Changes to an antibody Fv against a STAS domain-containing protein

Target, a STAS domain-containing protein from Thermomonosporaceae: MGSVTPLILEPLAGRPGLKVAGEINVSNRTAWTGTLEQLARSEPEIHLEMSGLRMVDAGGAAAVAVTAQRLTPRGRVVLHDPPPALCRILDLLWPEAAGIEVTGR

Starting Fv, with VH and VL each numbered sequentially: VH: EVQLVESGGGLVQPGGSLRLSCATSGFTFSDASFSWVRQPPGKALEWLGFIYRKVFFYTTEYSASVKGRFSISRDNSQSILYLQMNTLRAEDSATYYCARRFNPEKGKEYWGQGTSVTVSS VL: DIVMTQSPSSLAVSAGEKVTMSCKSSQSVFLGGMPINLLAWYQQKPGQSPKLLIYWASNRASGVPDRFTGSGSGTDFTLTINGVQAEDLAVYYCKQDYKGQTFGGGTKLELK

Structure prediction before any mutation:
């Protein structure tokens, strides 16, 4: 059976970005991608607080990478406490991509 | 042009230690991740471990066959990758390669020429 | 660990013939959320380091001739050489990159 854990996206206070919790998978990929696209249209630097993110698939990781590529060179996506799986997927599929920063651990 | 050149191989007795080097040039070293791979004579390729690039804090992963005995490190100021091999055994005799993580955007994967290690008494 | 099983271990063909070789993984190497199989094929000629031929199961690396075709998904993968040439004499390895990395045992290609 598939996971029933929802994706929770909350705007950050005081800076452009999201607090991201739960799981990113095929059932919520459109919402995830669309939210990042909306932020990227109006914000050069996007912060994603991900300490509550338990799972992300390759499609979810792709949305981060594509958003970062569209923001470069003048902007970037900053990942706060991303799950190790996200970091591995990003390194596998976008190993030298610009516009992604990681903080925390 | 991108280059990786391994060195430091040779003959060593069982139980001994050896450090291999992989000198690199032609790219921004801190932005690249690397693997070590070995091949015993006449046998298949075996992945040994991986070291991540700067964004992922240069963390490492190891195959079960060498975990605890081998360690991967990097000198980002000199653009050199290292493989420290301890408690060597006869089955560690192989050609050792370093390889830069494949980048699909560039369509190439870069390997060194290899350095030979023989563990024998 | 994911085990990679290649078959046959060797084969001999005449120049110009079509060859296929198989690689099977003990677990799926399909990366959920994208149609990507983390499966690569390598060519290794005697005395040389491995050369990447195919990545993500079916994408040719830069400079690889069109006669090399990768296919398959999940656990079952095939490398096809359509019109073998003398320069293709090598051992061919598959590798998964889904969970750590694991190479197959290799398929040695010989010309008759």
């Amino acid at each position: 059976m598939g996971s029933v854990t929802p994706l929770i996206l909350e705007p950050l206070a005081g800076r452009p970005g999201l607090k991201v919790a739960g799981e990113i998978n095929v059932s919520n990929r459109t919402a995830w991608t669309g939210t990042l696209e909306q932020l990227a249209r109006s914000e050069p630097e996007i912060h994603l607080e991900m300490s509550g993110l338990r799972m992300v698939d390759a499609g979810g990781a792709a949305a981060v990478a594509v958003t970062a590529q569209r923001l470069t060179p003048r902007g970037r996506v900053v990942l706060h406490d991303p799950p190790p799986a996200l970091c591995r997927i990003l390194d596998l599929l976008w190993p030298e991509a610009a516009g992604i920063e990681v903080t925390g651990r | 042009e991108v280059q990786l050149v391994e060195s430091g191989g040779g003959l060593v007795q069982p139980g001994g230690s050896l450090r291999l080097s992989c000198a690199t040039s032609g790219f921004t070293f801190s932005d690249a991740s690397f693997s070590w791979v070995r091949q015993p004579p006449g046998k298949a390729l075996e992945w040994l471990g991986f070291i991540y690039r700067k964004v992922f804090f240069y963390t490492t992963e190891y195959s079960a066959s060498v975990k605890g005995r081998f360690s991967i490190s990097r000198d980002n100021s000199q653009s050199i990758l290292y493989l420290q091999m301890n408690t060597l055994r006869a089955e560690d005799s192989a050609t050792y390669y370093c390889a830069r993580r494949f980048n699909p955007e560039k369509g190439k994967e870069y390997w060194g020429q290899g350095t030979s290690v023989t563990v024998s008494s | 660990d994911i085990v990679m099983t290649q078959s046959p271990s060797s084969l001999a063909v005449s120049a110009g013939e079509k060859v296929t070789m198989s690689c099977k993984s003990s677990q799926s190497v399909f990366l959920g959320g994208m149609p990507i199989n983390l499966l690569a094929w390598y060519q290794q000629k005697p005395g040389q380091s491995p050369k990447l031929l195919i990545y993500w199961a079916s994408n040719r690396a830069s400079g690889v001739p069109d006669r090399f075709t990768g296919s398959g998904s999940g656990t079952d993968f095939t490398l096809t050489i359509n019109g073998v040439q003398a320069e293709d004499l090598a051992v061919y390895y598959c590798k998964q990159d889904y969970k750590g990395q694991t190479f197959g045992g290799g398929t040695k290609l010989e010309l008759k």

All structures and binding outcomes here were predicted from modeled complexes, and none was measured.

Step 1. VH Phe56 to Asn with VL Gly32 to Tyr brought a predicted loss in binding relative to the starting design, which remained the incumbent. In CDR-H2, Phe56 had rested against target Cys87, Asp91 and Val102, while Gly32 in CDR-L1 had shared a backbone hydrogen bond with target Ala58. The variant could not be placed reliably. A small, polar Asn probably covered that patch poorly, but either change could have been responsible.

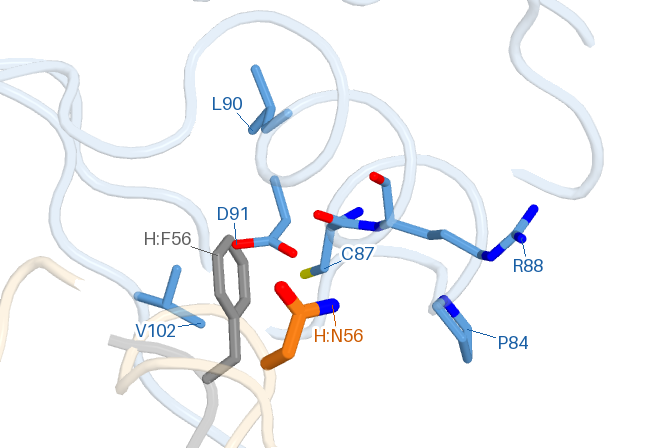
VH Phe56 to Asn near target Cys87, Asp91 and Val102, with the old side chain gray, the new one orange and target residues blue. The close-ups each come from a single predicted structure, whose polar contacts are dashed; some don't hold up in repeat predictions, and the text doesn't count them.

Step 2. Once VH Arg101 was changed to His, the Fv was predicted to grip more loosely than the incumbent. This CDR-H3 arginine had formed a salt bridge with target Asp91 and lain against target Leu92. No dependable complex emerged, but histidine, shorter and mostly neutral, was unlikely to preserve the bridge.

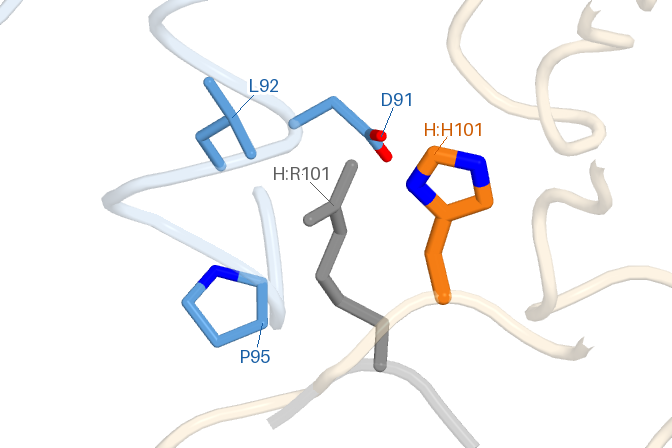
VH Arg101 to His beside target Asp91, Leu92 and Pro95.

Step 3. The predicted affinity of the VL Tyr98 to Phe variant was about unchanged, and the incumbent stayed. Both residues made a backbone hydrogen bond from CDR-L3 to target Arg88, suggesting that the hydroxyl was dispensable. A salt bridge appeared between VH Glu61 and target Arg88 without evident benefit.

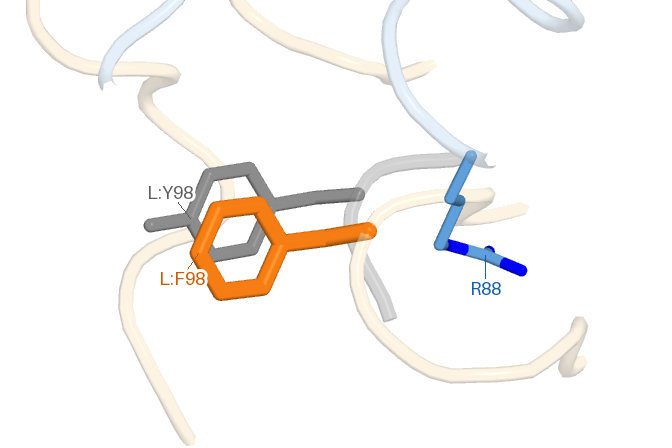
VL Tyr98 to Phe beside target Arg88.

Step 4. The Fv with VH Phe56 to Val underperformed the incumbent in predicted binding. Its position on the target was uncertain. Valine kept the hydrophobic character, so spanning target Cys87, Asp91 and Val102 seemed also to require the size or flat face of a ring.

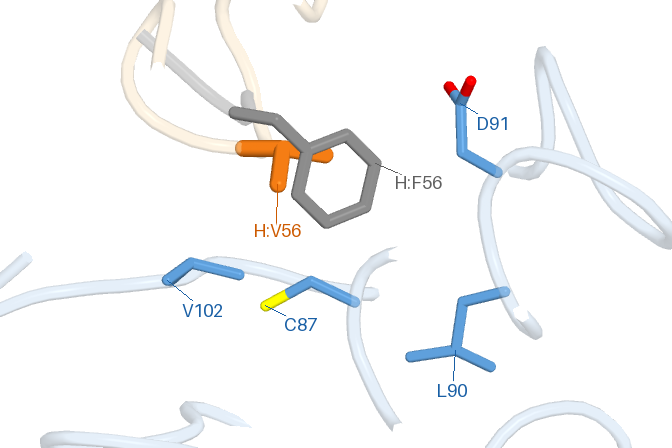
VH Phe56 to Val among target Cys87, Leu90, Asp91 and Val102.

Step 5. VH Ser33 to Lys made predicted binding weaker. The CDR-H1 serine had hydrogen-bonded to target Asp91, and the variant gave no trustworthy geometry. Although lysine complements an aspartate's charge, VH Arg53 and Arg101 already paired with this one, so another long cation may have crowded and repelled them.

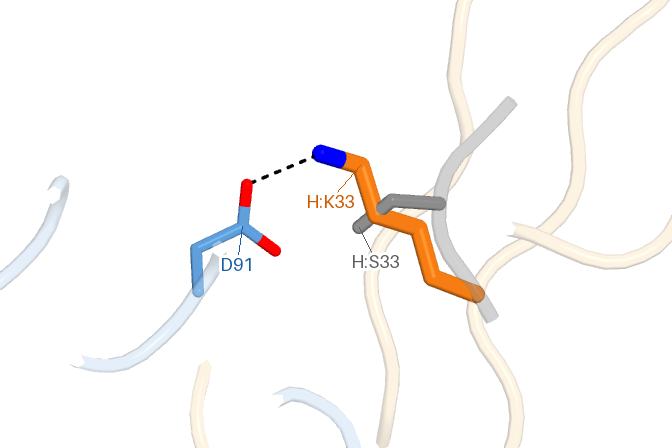
VH Ser33 to Lys beside target Asp91.

Step 6. VL Gly33 to Arg was evaluated and gave a looser predicted binder than the incumbent. This CDR-L1 glycine had only grazed target Arg29, Asp57, Ala58 and Gly59. With no reliable placement, the cause stayed open: added bulk, repulsion from target Arg29 and lost backbone freedom were all plausible.

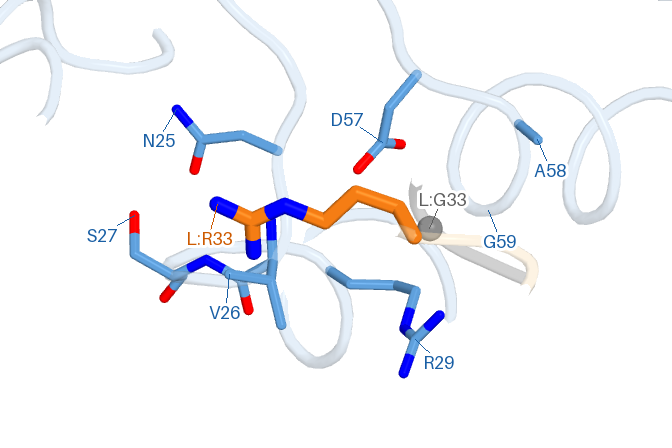
VL Gly33 to Arg, overlaid on the incumbent's pose, near target Arg29, Asp57, Ala58 and Gly59.

Step 7. For VH Arg100 to Tyr with VH Arg101 to Lys, the computed consequence was a loss in binding. These CDR-H3 arginines had formed salt bridges with target Glu96 and Asp91, respectively. Tyrosine removed a charge, while lysine kept one but lacked arginine's broad hydrogen-bonding group. The new contacts were uncertain, and the two effects could not be separated.

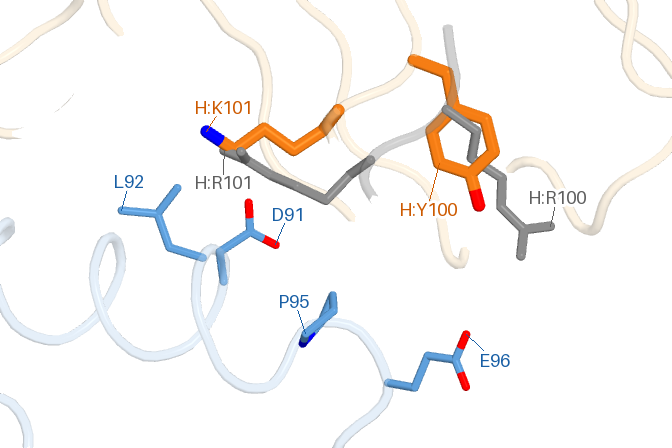
VH Arg100 to Tyr and Arg101 to Lys near target Asp91, Leu92, Pro95 and Glu96.

Step 8. With VL Gly32 to Glu and VL Ile36 to Leu in place, the Fv was expected to hold the target less tightly than the incumbent. Within CDR-L1, Gly32 had bonded to the backbone of target Ala58, and Ile36 had nestled against target Leu93. The model did not settle on a convincing complex, leaving either change suspect.

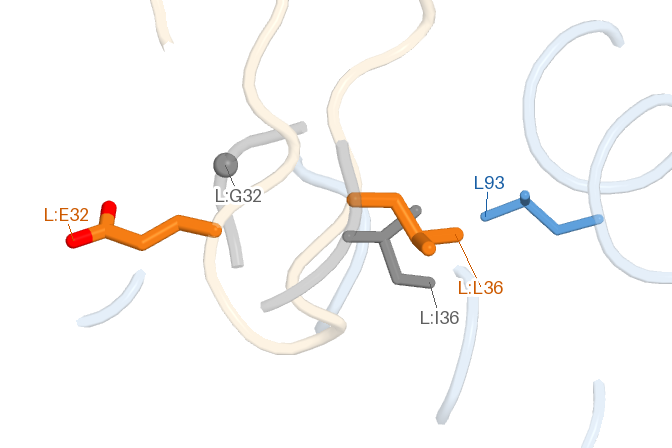
VL Gly32 to Glu and Ile36 to Leu, shown with target Leu93.

Step 9. Predicted affinity increased for VL Gly32 to Glu alone, and this variant became the incumbent. The backbone hydrogen bond to target Ala58 persisted, so the contacts did not explain the gain. The result implicated VL Ile36 to Leu in the previous loss, perhaps because isoleucine's branching fitted target Leu93 better.

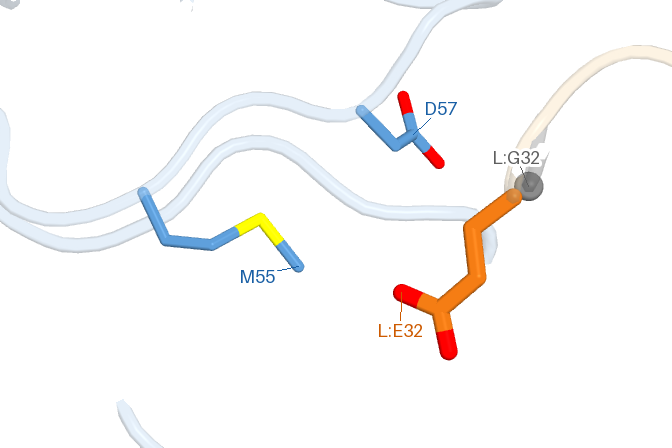
VL Gly32 to Glu near target Met55 and Asp57.

Step 10. The Fv with VH Ser33 to Lys and VH Thr59 to Trp fell far short of the incumbent in predicted binding. The serine partner of target Asp91 was again removed, whereas Thr59 in CDR-H2 had made no consistent target contact. Lysine had already been unfavorable alone. Tryptophan's bulk may have compounded that, but no reliable structure showed how.

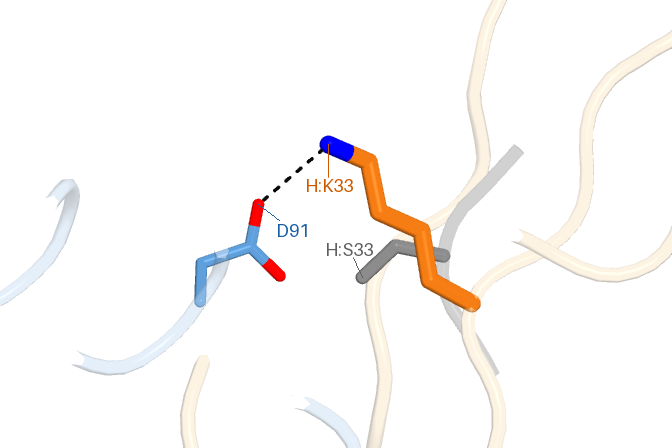
VH Ser33 to Lys, shown with target Asp91.

Step 11. VH Asp31 to Tyr with VH Arg100 to Leu made computed binding much weaker. Asp31 in CDR-H1 had merely brushed target Pro95 and Glu96, while VH Arg100 had paired with that glutamate. Leucine could not supply this salt bridge, a plausible cost shared with step 7, although the complex was uncertain and neither change was isolated.

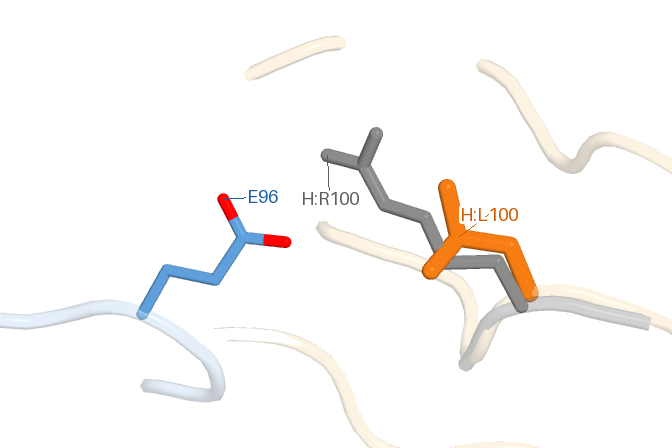
VH Arg100 to Leu, overlaid on the incumbent's pose, beside target Glu96.

Step 12. VH Phe102 to Leu and VL Met34 to Leu, evaluated together, gave a tighter predicted binder that became the incumbent. In CDR-H3, either residue at 102 only skimmed target Pro95. In CDR-L1, Met34 had contacted target Ala58 and Trp94, whereas Leu34 contacted target Ala58 and Ala62. VH Pro104 also settled against target Leu93. Better nonpolar fit may have helped, but neither change could be credited alone.

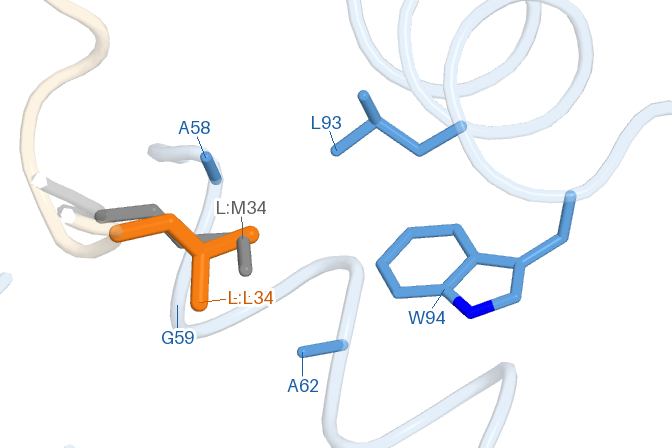
VL Met34 to Leu among target Ala58, Ala62, Leu93 and Trp94.

Step 13. Reverting VL Glu32 to Gly and VL Leu34 to Met caused a large predicted loss in binding. VL Gly32 kept the backbone bond to target Ala58, and VL Met34 traded target Ala62 for Trp94 again, modest shifts for such a drop. Because VH Leu102 remained, the VL pair appeared to carry the improvement so far.

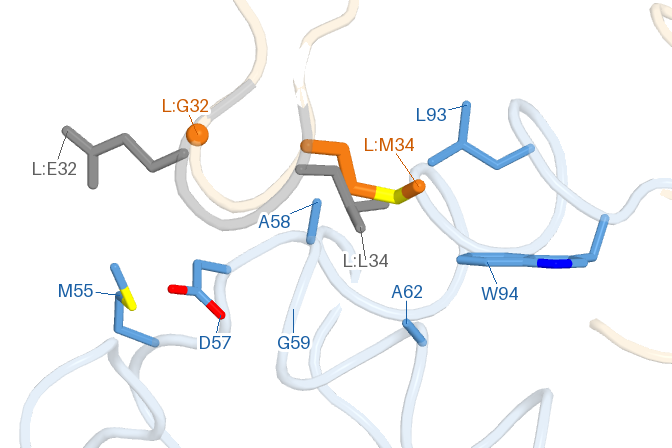
VL Glu32 to Gly and Leu34 to Met near target Asp57, Ala58, Ala62 and Trp94.

Step 14. After VH Asn103 to Asp, the modeled grip was looser than the incumbent's. The CDR-H3 asparagine had touched and hydrogen-bonded to target Glu96, whereas aspartate placed a like charge beside it. The salt bridges from VH Arg100 and Lys106 to that glutamate vanished, as did the contact between VH Pro104 and target Leu93. Repulsion had probably unsettled the loop.

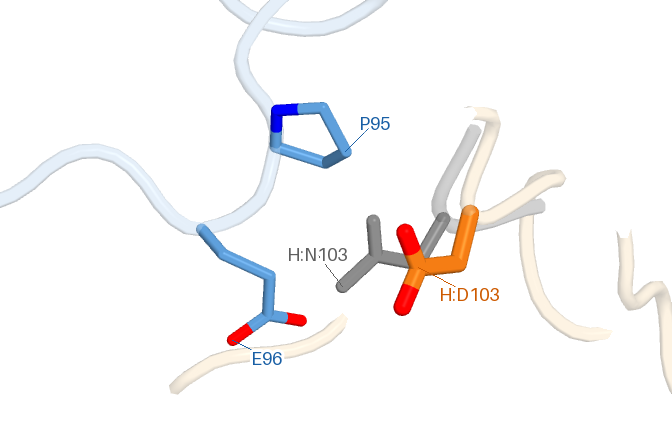
VH Asn103 to Asp beside target Pro95 and Glu96.

Step 15. The predicted affinity of the VH Phe57 to His variant increased greatly, making it the incumbent. The CDR-H2 phenylalanine had lain against target Val102, Thr103 and Arg105. Histidine kept only the Val102 contact but added a hydrogen bond to that residue's backbone. Satisfying a polar group on this target strand probably outweighed the lost packing, which included VH Pro104 on target Leu93 and VL Leu34 on target Ala62.

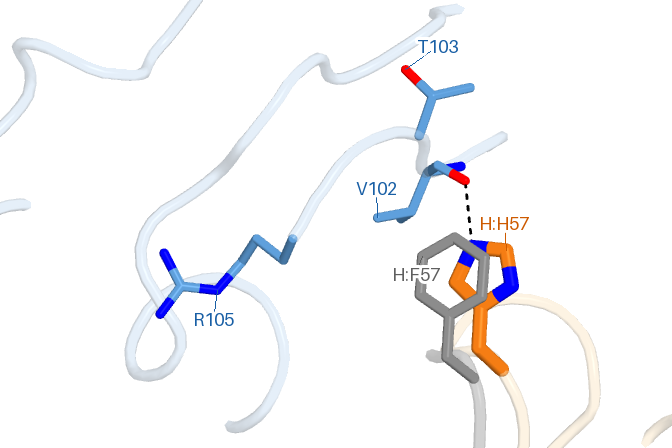
VH Phe57 to His beside target Val102, Thr103 and Arg105.

Step 16. The Fv with VH Phe56 to Tyr and VH Arg101 to Met trailed the incumbent by a wide margin in predicted binding. VH Tyr56 still covered target Cys87, Asp91 and Val102. VH Met101 removed a positive charge near target Arg88, but lost the salt bridge to target Asp91 and scarcely reached target Leu92. Target Arg88 also switched salt-bridge partners from VL Asp97 to VH Glu61. Losing VH Arg101 was the likelier cause, consistent with step 2.

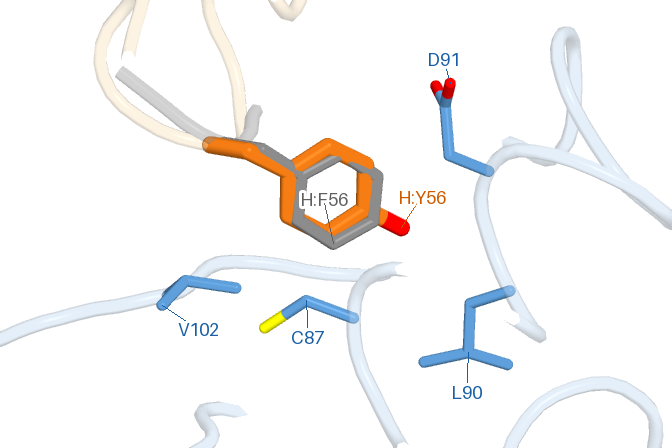
VH Phe56 to Tyr among target Cys87, Leu90, Asp91 and Val102.

Step 17. VL Glu32 to Asp with VL Tyr98 to Phe gave a binder predicted to be about as tight as the incumbent, which was retained. The backbone hydrogen bonds to target Ala58 and Arg88 both survived. Either acidic side chain seemed acceptable at VL 32, and the tyrosine hydroxyl again appeared unnecessary.

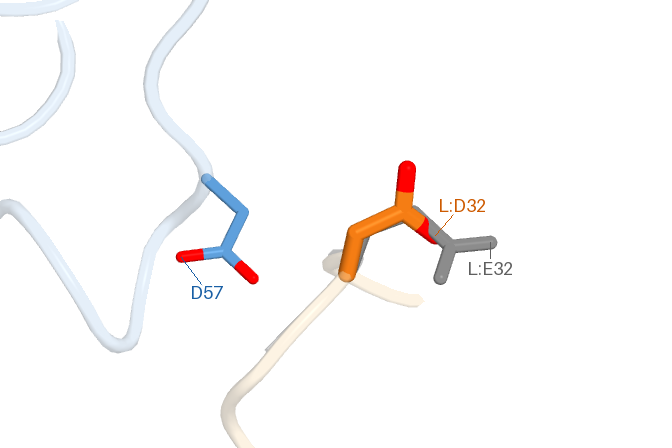
VL Glu32 to Asp beside target Asp57.

The best design came from step 15 and was predicted to bind far better than the start, with a confidently modeled interface. It carried VH Phe57 to His, VH Phe102 to Leu, VL Gly32 to Glu and VL Met34 to Leu.

Final Fv: VH: EVQLVESGGGLVQPGGSLRLSCATSGFTFSDASFSWVRQPPGKALEWLGFIYRKVFHYTTEYSASVKGRFSISRDNSQSILYLQMNTLRAEDSATYYCARRLNPEKGKEYWGQGTSVTVSS VL: DIVMTQSPSSLAVSAGEKVTMSCKSSQSVFLEGLPINLLAWYQQKPGQSPKLLIYWASNRASGVPDRFTGSGSGTDFTLTINGVQAEDLAVYYCKQDYKGQTFGGGTKLELK

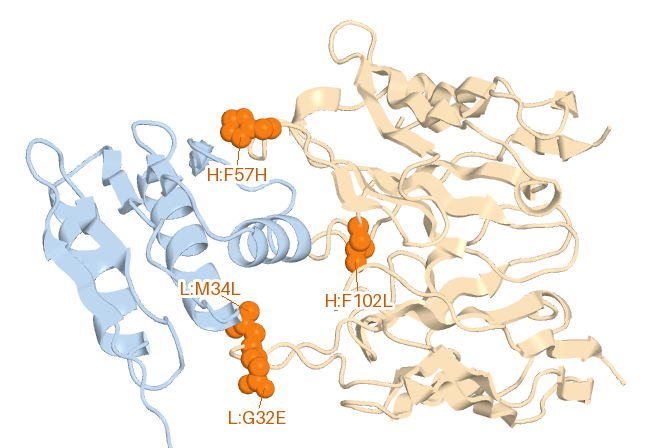
The whole final complex, with the target pale blue, the Fv pale orange and side chains that differ from the start as orange spheres.

The predictions favored surrounding target Asp91 with a small hydrogen-bonding residue at VH 33 and arginines at VH 53 and 101. Beside this helix, they favored an aromatic ring at VH 56, and a histidine at VH 57 that could bond to the backbone of target Val102. Target Glu96 was best met by positive or neutral polar partners, namely VH Arg100, Lys106 and Asn103. In VL, the favored combination was an acid at 32, leucine at 34 against target Ala58 and isoleucine at 36 against target Leu93, while VL Asp97 and the CDR-L3 backbone held target Arg88.

The predictions argued against replacing VH Arg101, shrinking VH Phe56, placing an acid beside target Glu96, or putting long cations at VH 33 or VL 33. On the evidence of paired changes only, they also disfavored leucine at VL 36 and, less certainly, replacing VH Arg100.